Designing a small binder for a nucleoside phosphorylase domain

A tryptophan in a helix stands out at one end of the binding site on this target, a nucleoside phosphorylase domain-containing protein from jawed vertebrates. The starting design, a 63-residue minibinder, pairs one of its strands with a target strand and lays a helix nearby.

Target: MYNCDAYCIPALSIRQSKISAVVLRTTKRYQTFYDGSSASPVGVCHISMADPFCQKTREVLLDVVKKLGIRHHAKGTMVTIEGPRFSSRAESLMFRQWQGDVINMTTVPEVALAKEAGICYASIAMATDYDCWKEHEEAVSVEKVLKIMKENANKALSILLTAIPQVASMNWSECIKSLRVSQEGSVMLPKH

Starting binder: GRPRIYIIVEERPDGGERPIRGVAILVTDDPEREELAERLLRRIARLARDDYLRSRALFVEPS

In silico complex, binder last:
């Protein structure tokens, strides 16, 4: 029986090797607010992406999935592709060579913009058995796929209903101050 | 100050029921960063529209 697990995706845990969100590079997605337009902040921000996800926010999500008894992986590497097509088999094999665990289409630029803005960001990826199955077997019924998709929606709702009150009751001032200091130290202003 | 919480829900772009592939949580208690959070959400919404992805952003008022 195939199970779909929630992945709480750290970019990096304290004891783990560095993990970053990866995009198959194109020019379609600008990953910065510092784009030179009149509505944009002045300068260039060389924001560090060594630790893209907020550890404090990750810990809340991990706490929540444990409380709810949801099967999960505490860490993993997210690969972001621009889409709209899905990955080819050759691309999927390449992402496995990169130690990629899950694929989505939005974490980049979300995480980069959040880091640049000094905003705490974390995410949970919800894998389906259908995505896992198609590399090995094709005998997955439409009924099973639909059931798994409903279960993942119910898991997502339960996670949010539990996490939002917990986040709201916590003090975030030190975490946000730390992000702001890092962001401000990463900005280079024009010389002129 | 109470934190402001934003939720991004990623749905599969497959045309049928819209199952959730993931959620992201964004947290700030800094009023100067709220405008940037809203700009982030607008940019994500534009990408979702242009790439036929299904993402929805929610703002959660602190109670």
């Amino acid at each position: 029986m195939y199970n779909c697990d929630a992945y709480c995706i750290p970019a990096l845990s304290i004891r783990q090797s560095k993990i970053s969100a990866v995009v198959l590079r194109t020019t379609k997605r600008y990953q910065t607010f510092y784009d030179g337009s009149s509505a944009s902040p002045v300068g260039v921000c060389h924001i560090s992406m060594a630790d893209p996800f907020c550890q404090k926010t990750r810990e809340v999500l991990l706490d929540v999935v444990k409380k709810l008894g949801i099967r999960h992986h505490a860490k993993g590497t997210m690969v972001t592709i621009e889409g709209p097509r899905f990955s080819s088999r050759a691309e999927s094999l390449m992402f496995r060579q990169w130690q990629g665990d899950v694929i989505n289409m939005t974490t980049v630029p979300e995480v980069a913009l959040a880091k640049e803005a000094g905003i705490c960001y974390a995410s949970i990826a919800m894998a389906t058995d259908y995505d896992c199955w198609k590399e090995h077997e094709e005998a997955v019924s439409v009924e099973k796929v639909l059931k798994i998709m409903k279960e993942n929606a119910n898991k997502a709702l339960s996670i949010l209903l539990t996490a939002i009150p917990q986040v709201a009751s916590m003090n975030w001032s030190e975490c946000i101050k730390s992000l702001r200091v890092s962001q401000e130290g990463s900005v280079m202003l024009p010389k002129h | 100050g109470r934190p402001r919480i934003y939720i991004i829900v990623e749905e599969r772009p497959d045309g049928g029921e819209r199952p959730i592939r993931g959620v992201a949580i964004l947290v700030t208690d800094d009023p100067e960063r709220e405008e940037l959070a809203e700009r982030l959400l607008r940019r994500i919404a534009r990408l979702a529209r242009d790439d036929y992805l299904r993402s929805r952003a929610l703002f959660v008022e602190p109670s």

All structures and binding effects here are computed, and only experiments could confirm them. Each mutant is made from the current lead, initially the starting binder, and compared with it. Mutations are always in the binder.

What does E35A+L36W do? In the binder's helix, E35 has no steady partner and L36 rests on target A117.

Prediction: The pair is predicted to be harmless but no improvement, so it is not kept. W36 additionally reaches target F33, Y34 and P41, while contacts lost elsewhere may offset that gain.

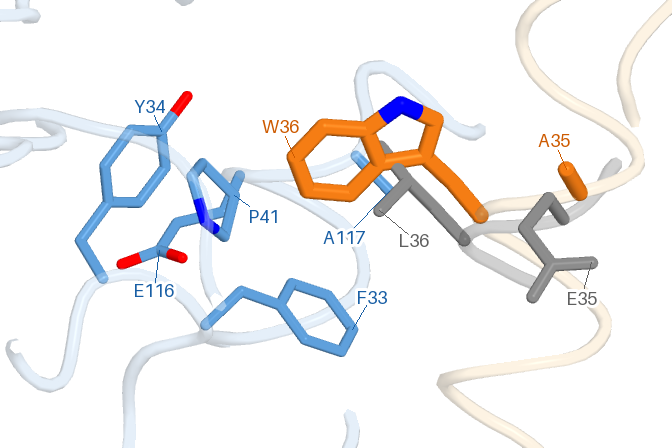
L36W and E35A near target F33, Y34 and A117, with old side chains gray, new ones orange and target residues blue. The close-ups each come from a single predicted structure, whose polar contacts are dashed; the text follows the consensus of the predictions, so the two can differ.

How does I7M+R43E fare? Binder I7 touches target L160, while R43 lies against target L113 and hydrogen-bonds to the T32 backbone.

Prediction: It is expected to hurt badly. M7 retains target L160 and adds I164, but E43 has no steady contact, making the lost arginine the likelier cause.

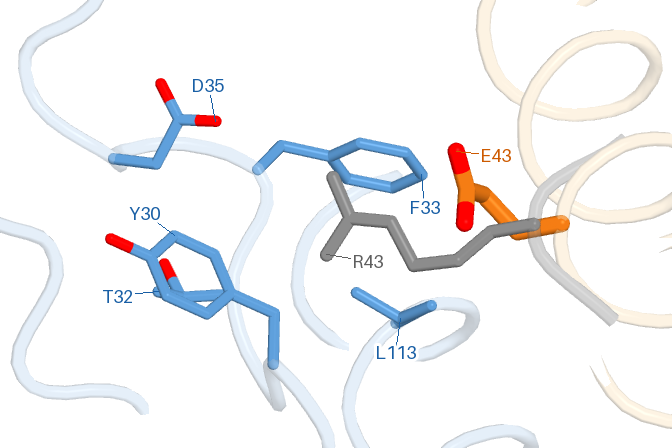
R43E near target T32, F33 and L113.

What about P3E+L36Y? The binder's loop proline sits against target A168 and W172, and its leucine against A117.

Prediction: This mutant is predicted to be very harmful. No reliable bound arrangement emerges, so contacts cannot explain the result.

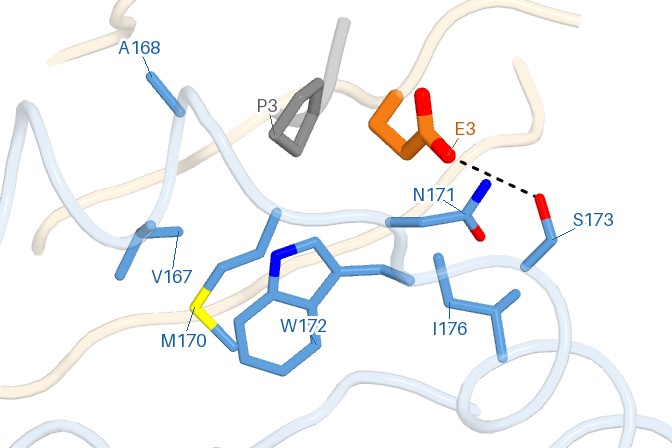
P3E near target A168 and W172.

Does R12N+R21I matter? Binder R12 touches target M149, and R21 pairs backbone to backbone with target M126.

Prediction: Little change is expected, and the current lead stays. N12 only grazes target Y130, but I21 preserves the backbone bond, which needs no particular side chain.

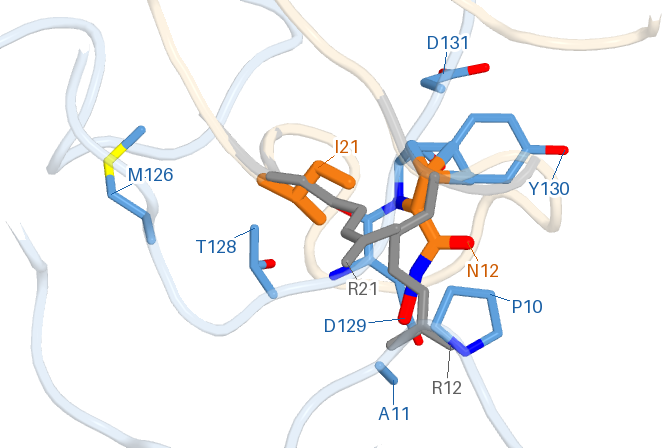
R21I and R12N near target M126 and Y130, with the old binder overlaid on the new pose.

What follows from G22H+L47N? The binder's strand glycine skims target I124, A125 and M126, and its helix leucine touches R29.

Prediction: The pair is expected to help and becomes the current lead. The binder shifts, H22 hydrogen-bonds to target T107 and S123, and N47 still touches target R29. Histidine plausibly supplies partners for hydroxyl groups that glycine cannot reach, though neither mutation is tested alone.

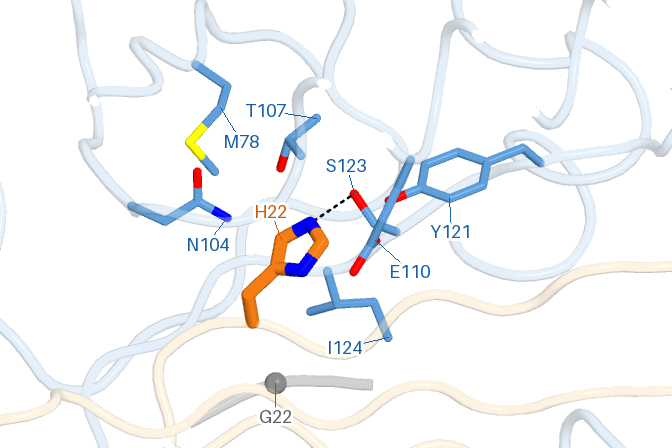
G22H near target T107 and S123.

How about E11P+L26I? Binder E11 contacts target Y130, C132 and the W133 backbone, while binder L26 lies on target I119 and Y121.

Prediction: This is expected to hurt greatly. I26 keeps its partners, but P11 loses its own and the binder moves. Proline, lacking a backbone NH, may disrupt the strand.

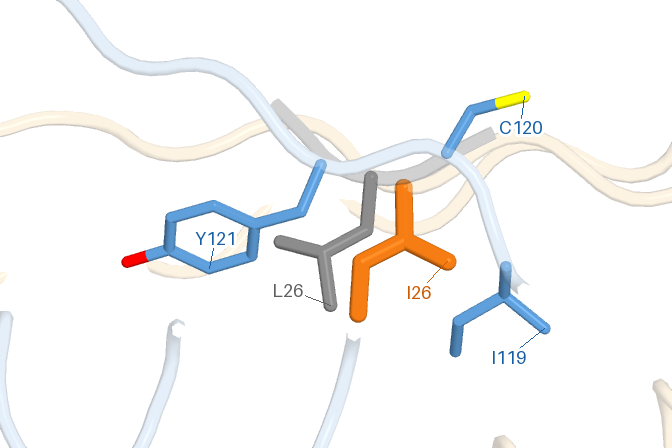
L26I beside target I119 and Y121.

What does A24R+L41G bring? Binder A24 sits on target Y121, and L41 brushes target E137.

Prediction: It is predicted to be harmful. R24 forms a salt bridge with target E110, but binder I8 loses that same partner. Crowding by arginine or loosening of the helix by glycine could be responsible.

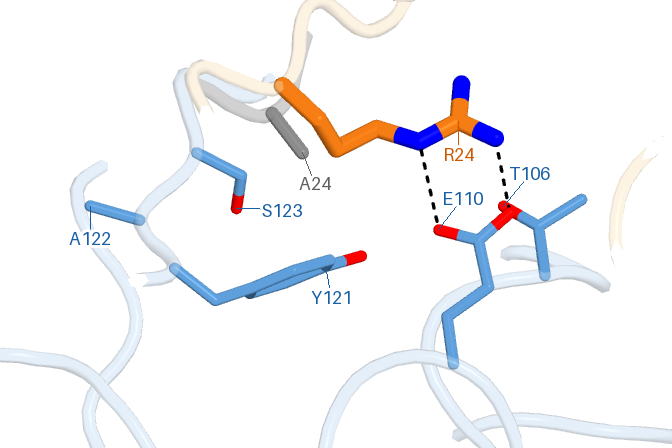
A24R near target E110 and Y121.

What happens with V27T+R54Q? Binder V27 pairs with the target C120 backbone and nestles against V167 and W172. Binder R54 has no lasting contact.

Prediction: The mutations are expected to hurt. T27 retains valine's contacts and Q54 remains free, suggesting that a hydroxyl suits this greasy spot poorly.

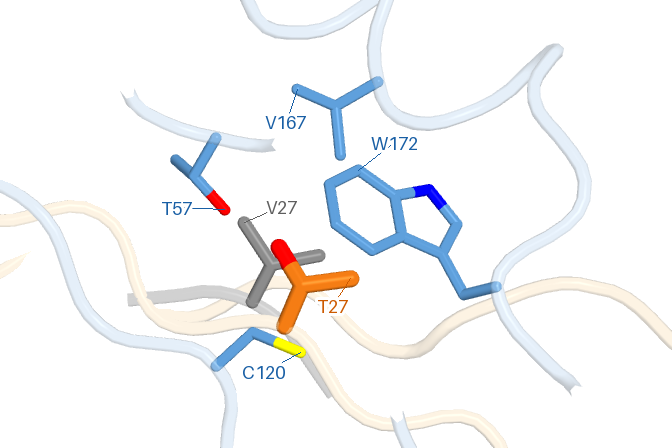
V27T near target C120, V167 and W172.

And P3L+R18D? Binder P3 touches target A168 and W172, while R18 lies along target A127, T128 and D129, hydrogen-bonding to the A127 backbone.

Prediction: The combination is predicted to be very harmful. L3 keeps proline's partners, whereas D18 disengages and binder E10 loses target N104. Aspartate may be too short, or be repelled by target D129.

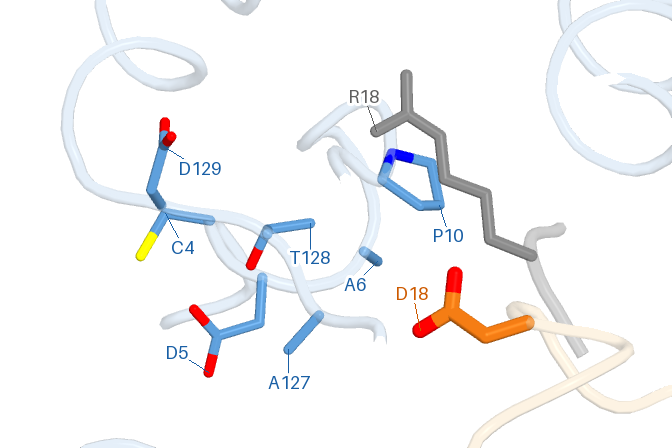
R18D near target A127, T128 and D129.

How does E10D+R12A compare? Binder E10 hydrogen-bonds to target N104, T106 and the M105 backbone. Binder R12 now only grazes target N3.

Prediction: It is expected to hurt. In a shifted pose, D10 holds only target T106 and sits near the like-charged E110, while A12 skims target M149. The shorter acid probably cannot span this polar patch.

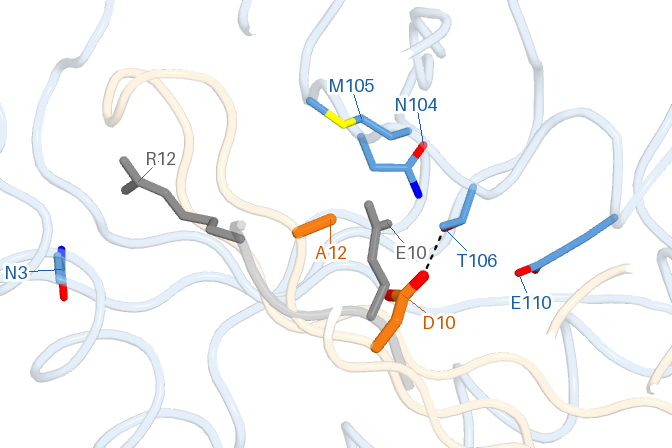
E10D and R12A with target N3, N104, T106 and E110.

What about E10N+N47E? The binder's glutamate bonds to that same polar patch, and its asparagine touches target R29.

Prediction: This pair is predicted to be harmful. The binder shifts, N10 bonds only to target T106, and E47 touches target R29 without a salt bridge. Both shorter replacements at position 10 lose the same bonds, which suggests that reach matters.

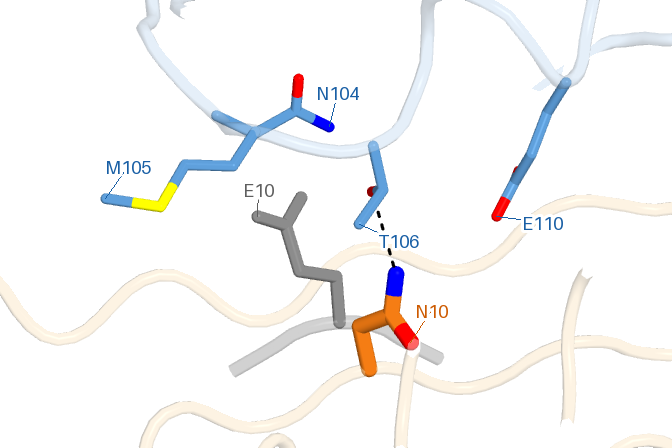
E10N near target N104, M105 and T106.

Does E17L+R42H make a difference? Binder E17 lightly brushes target D129 and Y130, as binder R42 does target E137.

Prediction: It is expected to hurt severely. L17 grazes target Y130, H42 has no steady partner, and the binder moves, parting its E10 from target N104. The faint original contacts do not explain so large an effect.

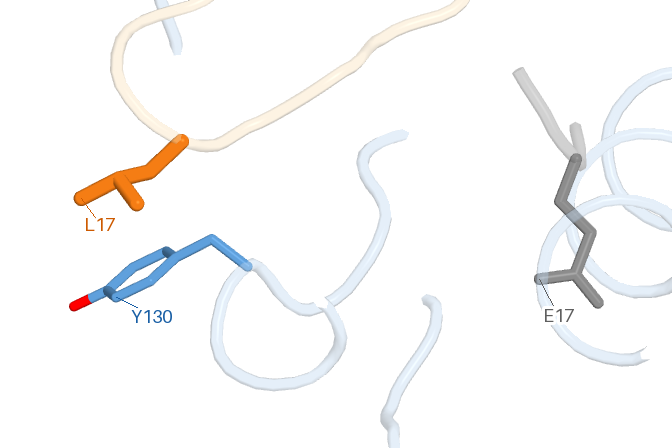
E17L near target Y130, with the old binder overlaid on the new pose.

What comes of L36V+L41F? These binder helix leucines respectively rest on target A117 and skim E137.

Prediction: The mutant is predicted to be highly harmful. V36 keeps target A117, F41 finds no partner, and binder P13 leaves target F86 and M105 as the pose changes. Valine's poor fit to helices or phenylalanine's bulk might disturb the fold.

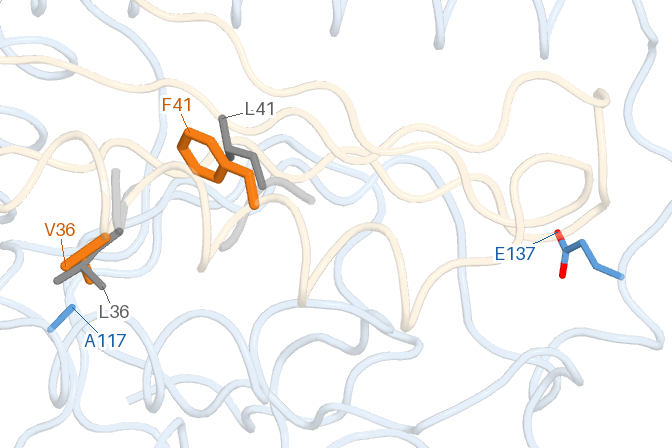
L36V and L41F with target A117 and E137.

How does R18Y+L36W fare? Binder R18 lies along target A127 to D129, and binder L36 touches target A117.

Prediction: It is predicted to be helpful, and both mutations join the current lead. Y18 settles on target M149, K150 and A153, while W36 covers target F33, Y34, P41, E116 and A117. Broad rings plausibly suit these largely nonpolar surfaces. Since L36W gives no net gain alongside E35A, tyrosine may matter more, but its effect is not isolated.

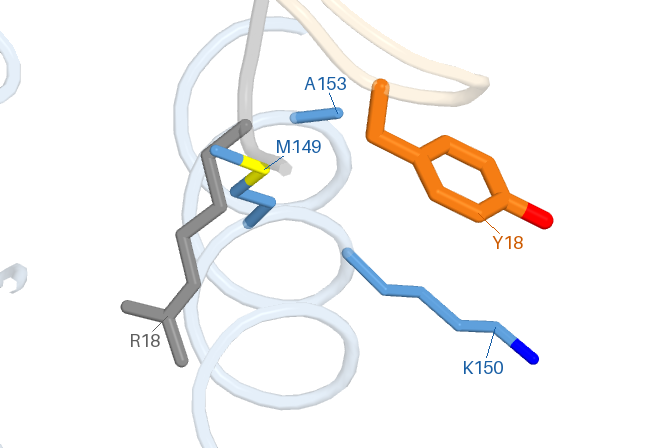
R18Y near target M149, K150 and A153, with the old binder overlaid on the new pose.

What does I25V+V27R do? These binder residues pair with the backbones of target A122 and C120, and their side chains meet L61, V167 and W172.

Prediction: This is expected to hurt badly. Both positions lose their hold as the binder shifts, probably because a long, charged arginine cannot occupy valine's nonpolar niche. Trimming I25 may contribute.

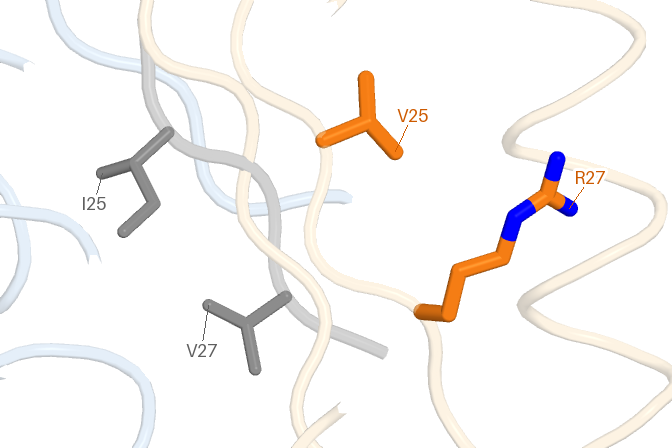
V27R and I25V, with the old binder overlaid on the new pose.

What about D14N+R21G? Binder D14 touches target F86, and R21 now leans on target N104 besides pairing with M126.

Prediction: The pair is predicted to be harmful. N14 keeps its partner and G21 its backbone bond, but binder Y18 loses target K150 and A153. Because isoleucine appears tolerated at position 21 in the starting binder, glycine's flexibility is a likelier cause than the missing charge.

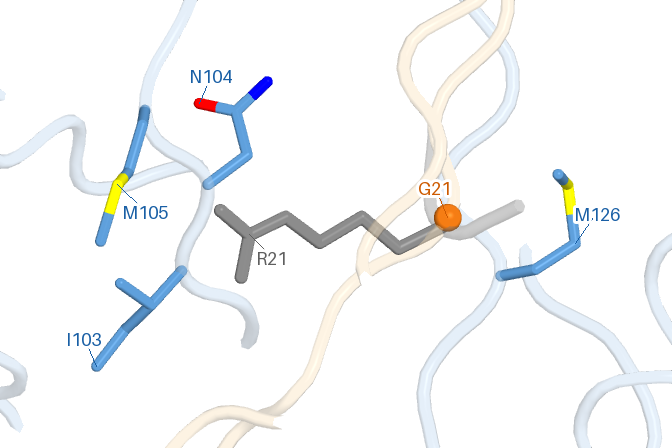
R21G near target N104 and M126.

How does V27L+T28E compare? Binder V27 contacts target C120, V167 and W172, while binder T28 scarcely reaches target I176.

Prediction: It is expected to hurt greatly. E28 meets target I176, but the binder shifts and L27 loses all steady contact. Even a nonpolar replacement may be too large here, although the added charge could also matter.

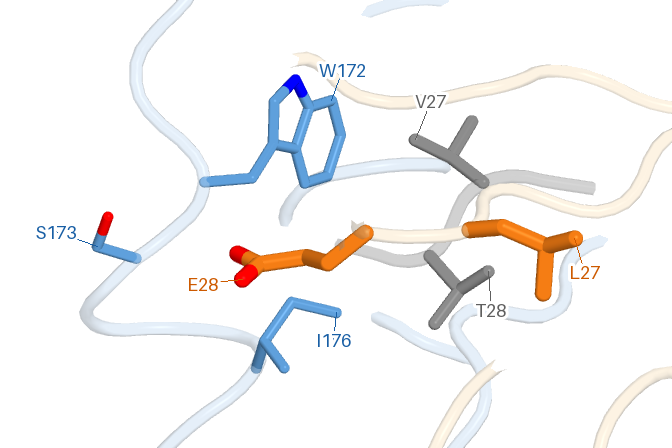
V27L and T28E near target W172 and I176, with the old binder overlaid on the new pose.

The best design carries R18Y+G22H+L36W+L47N and is predicted to be far better than the start, with a confidently modelled interface.

Final binder: GRPRIYIIVEERPDGGEYPIRHVAILVTDDPEREEWAERLLRRIARNARDDYLRSRALFVEPS

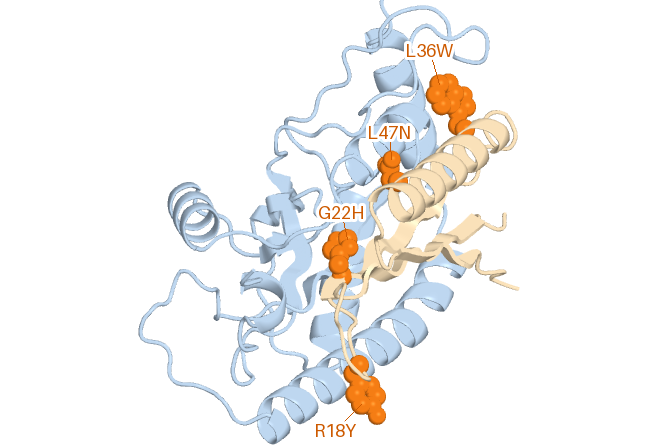
The final complex, with the target pale blue, the binder pale orange and changed side chains as orange spheres.

The predictions favor a binder strand whose positions 21, 23, 25 and 27 pair with the target backbone, with a compact valine at 27 against target W172. They favor polar side chains with enough reach: glutamate at 10 for target N104 and T106, histidine at 22 for target T107 and S123, and arginine at 43 for the target T32 backbone. Aromatic rings at binder 18 and 36 are favored together, covering the patches around target M149 and F33.

They disfavor polar or larger residues at binder 27, shorter ones at 10, acids at 18 and 43, and new proline or glycine in the strands. Because the mutations come in pairs, each single-position preference remains an inference.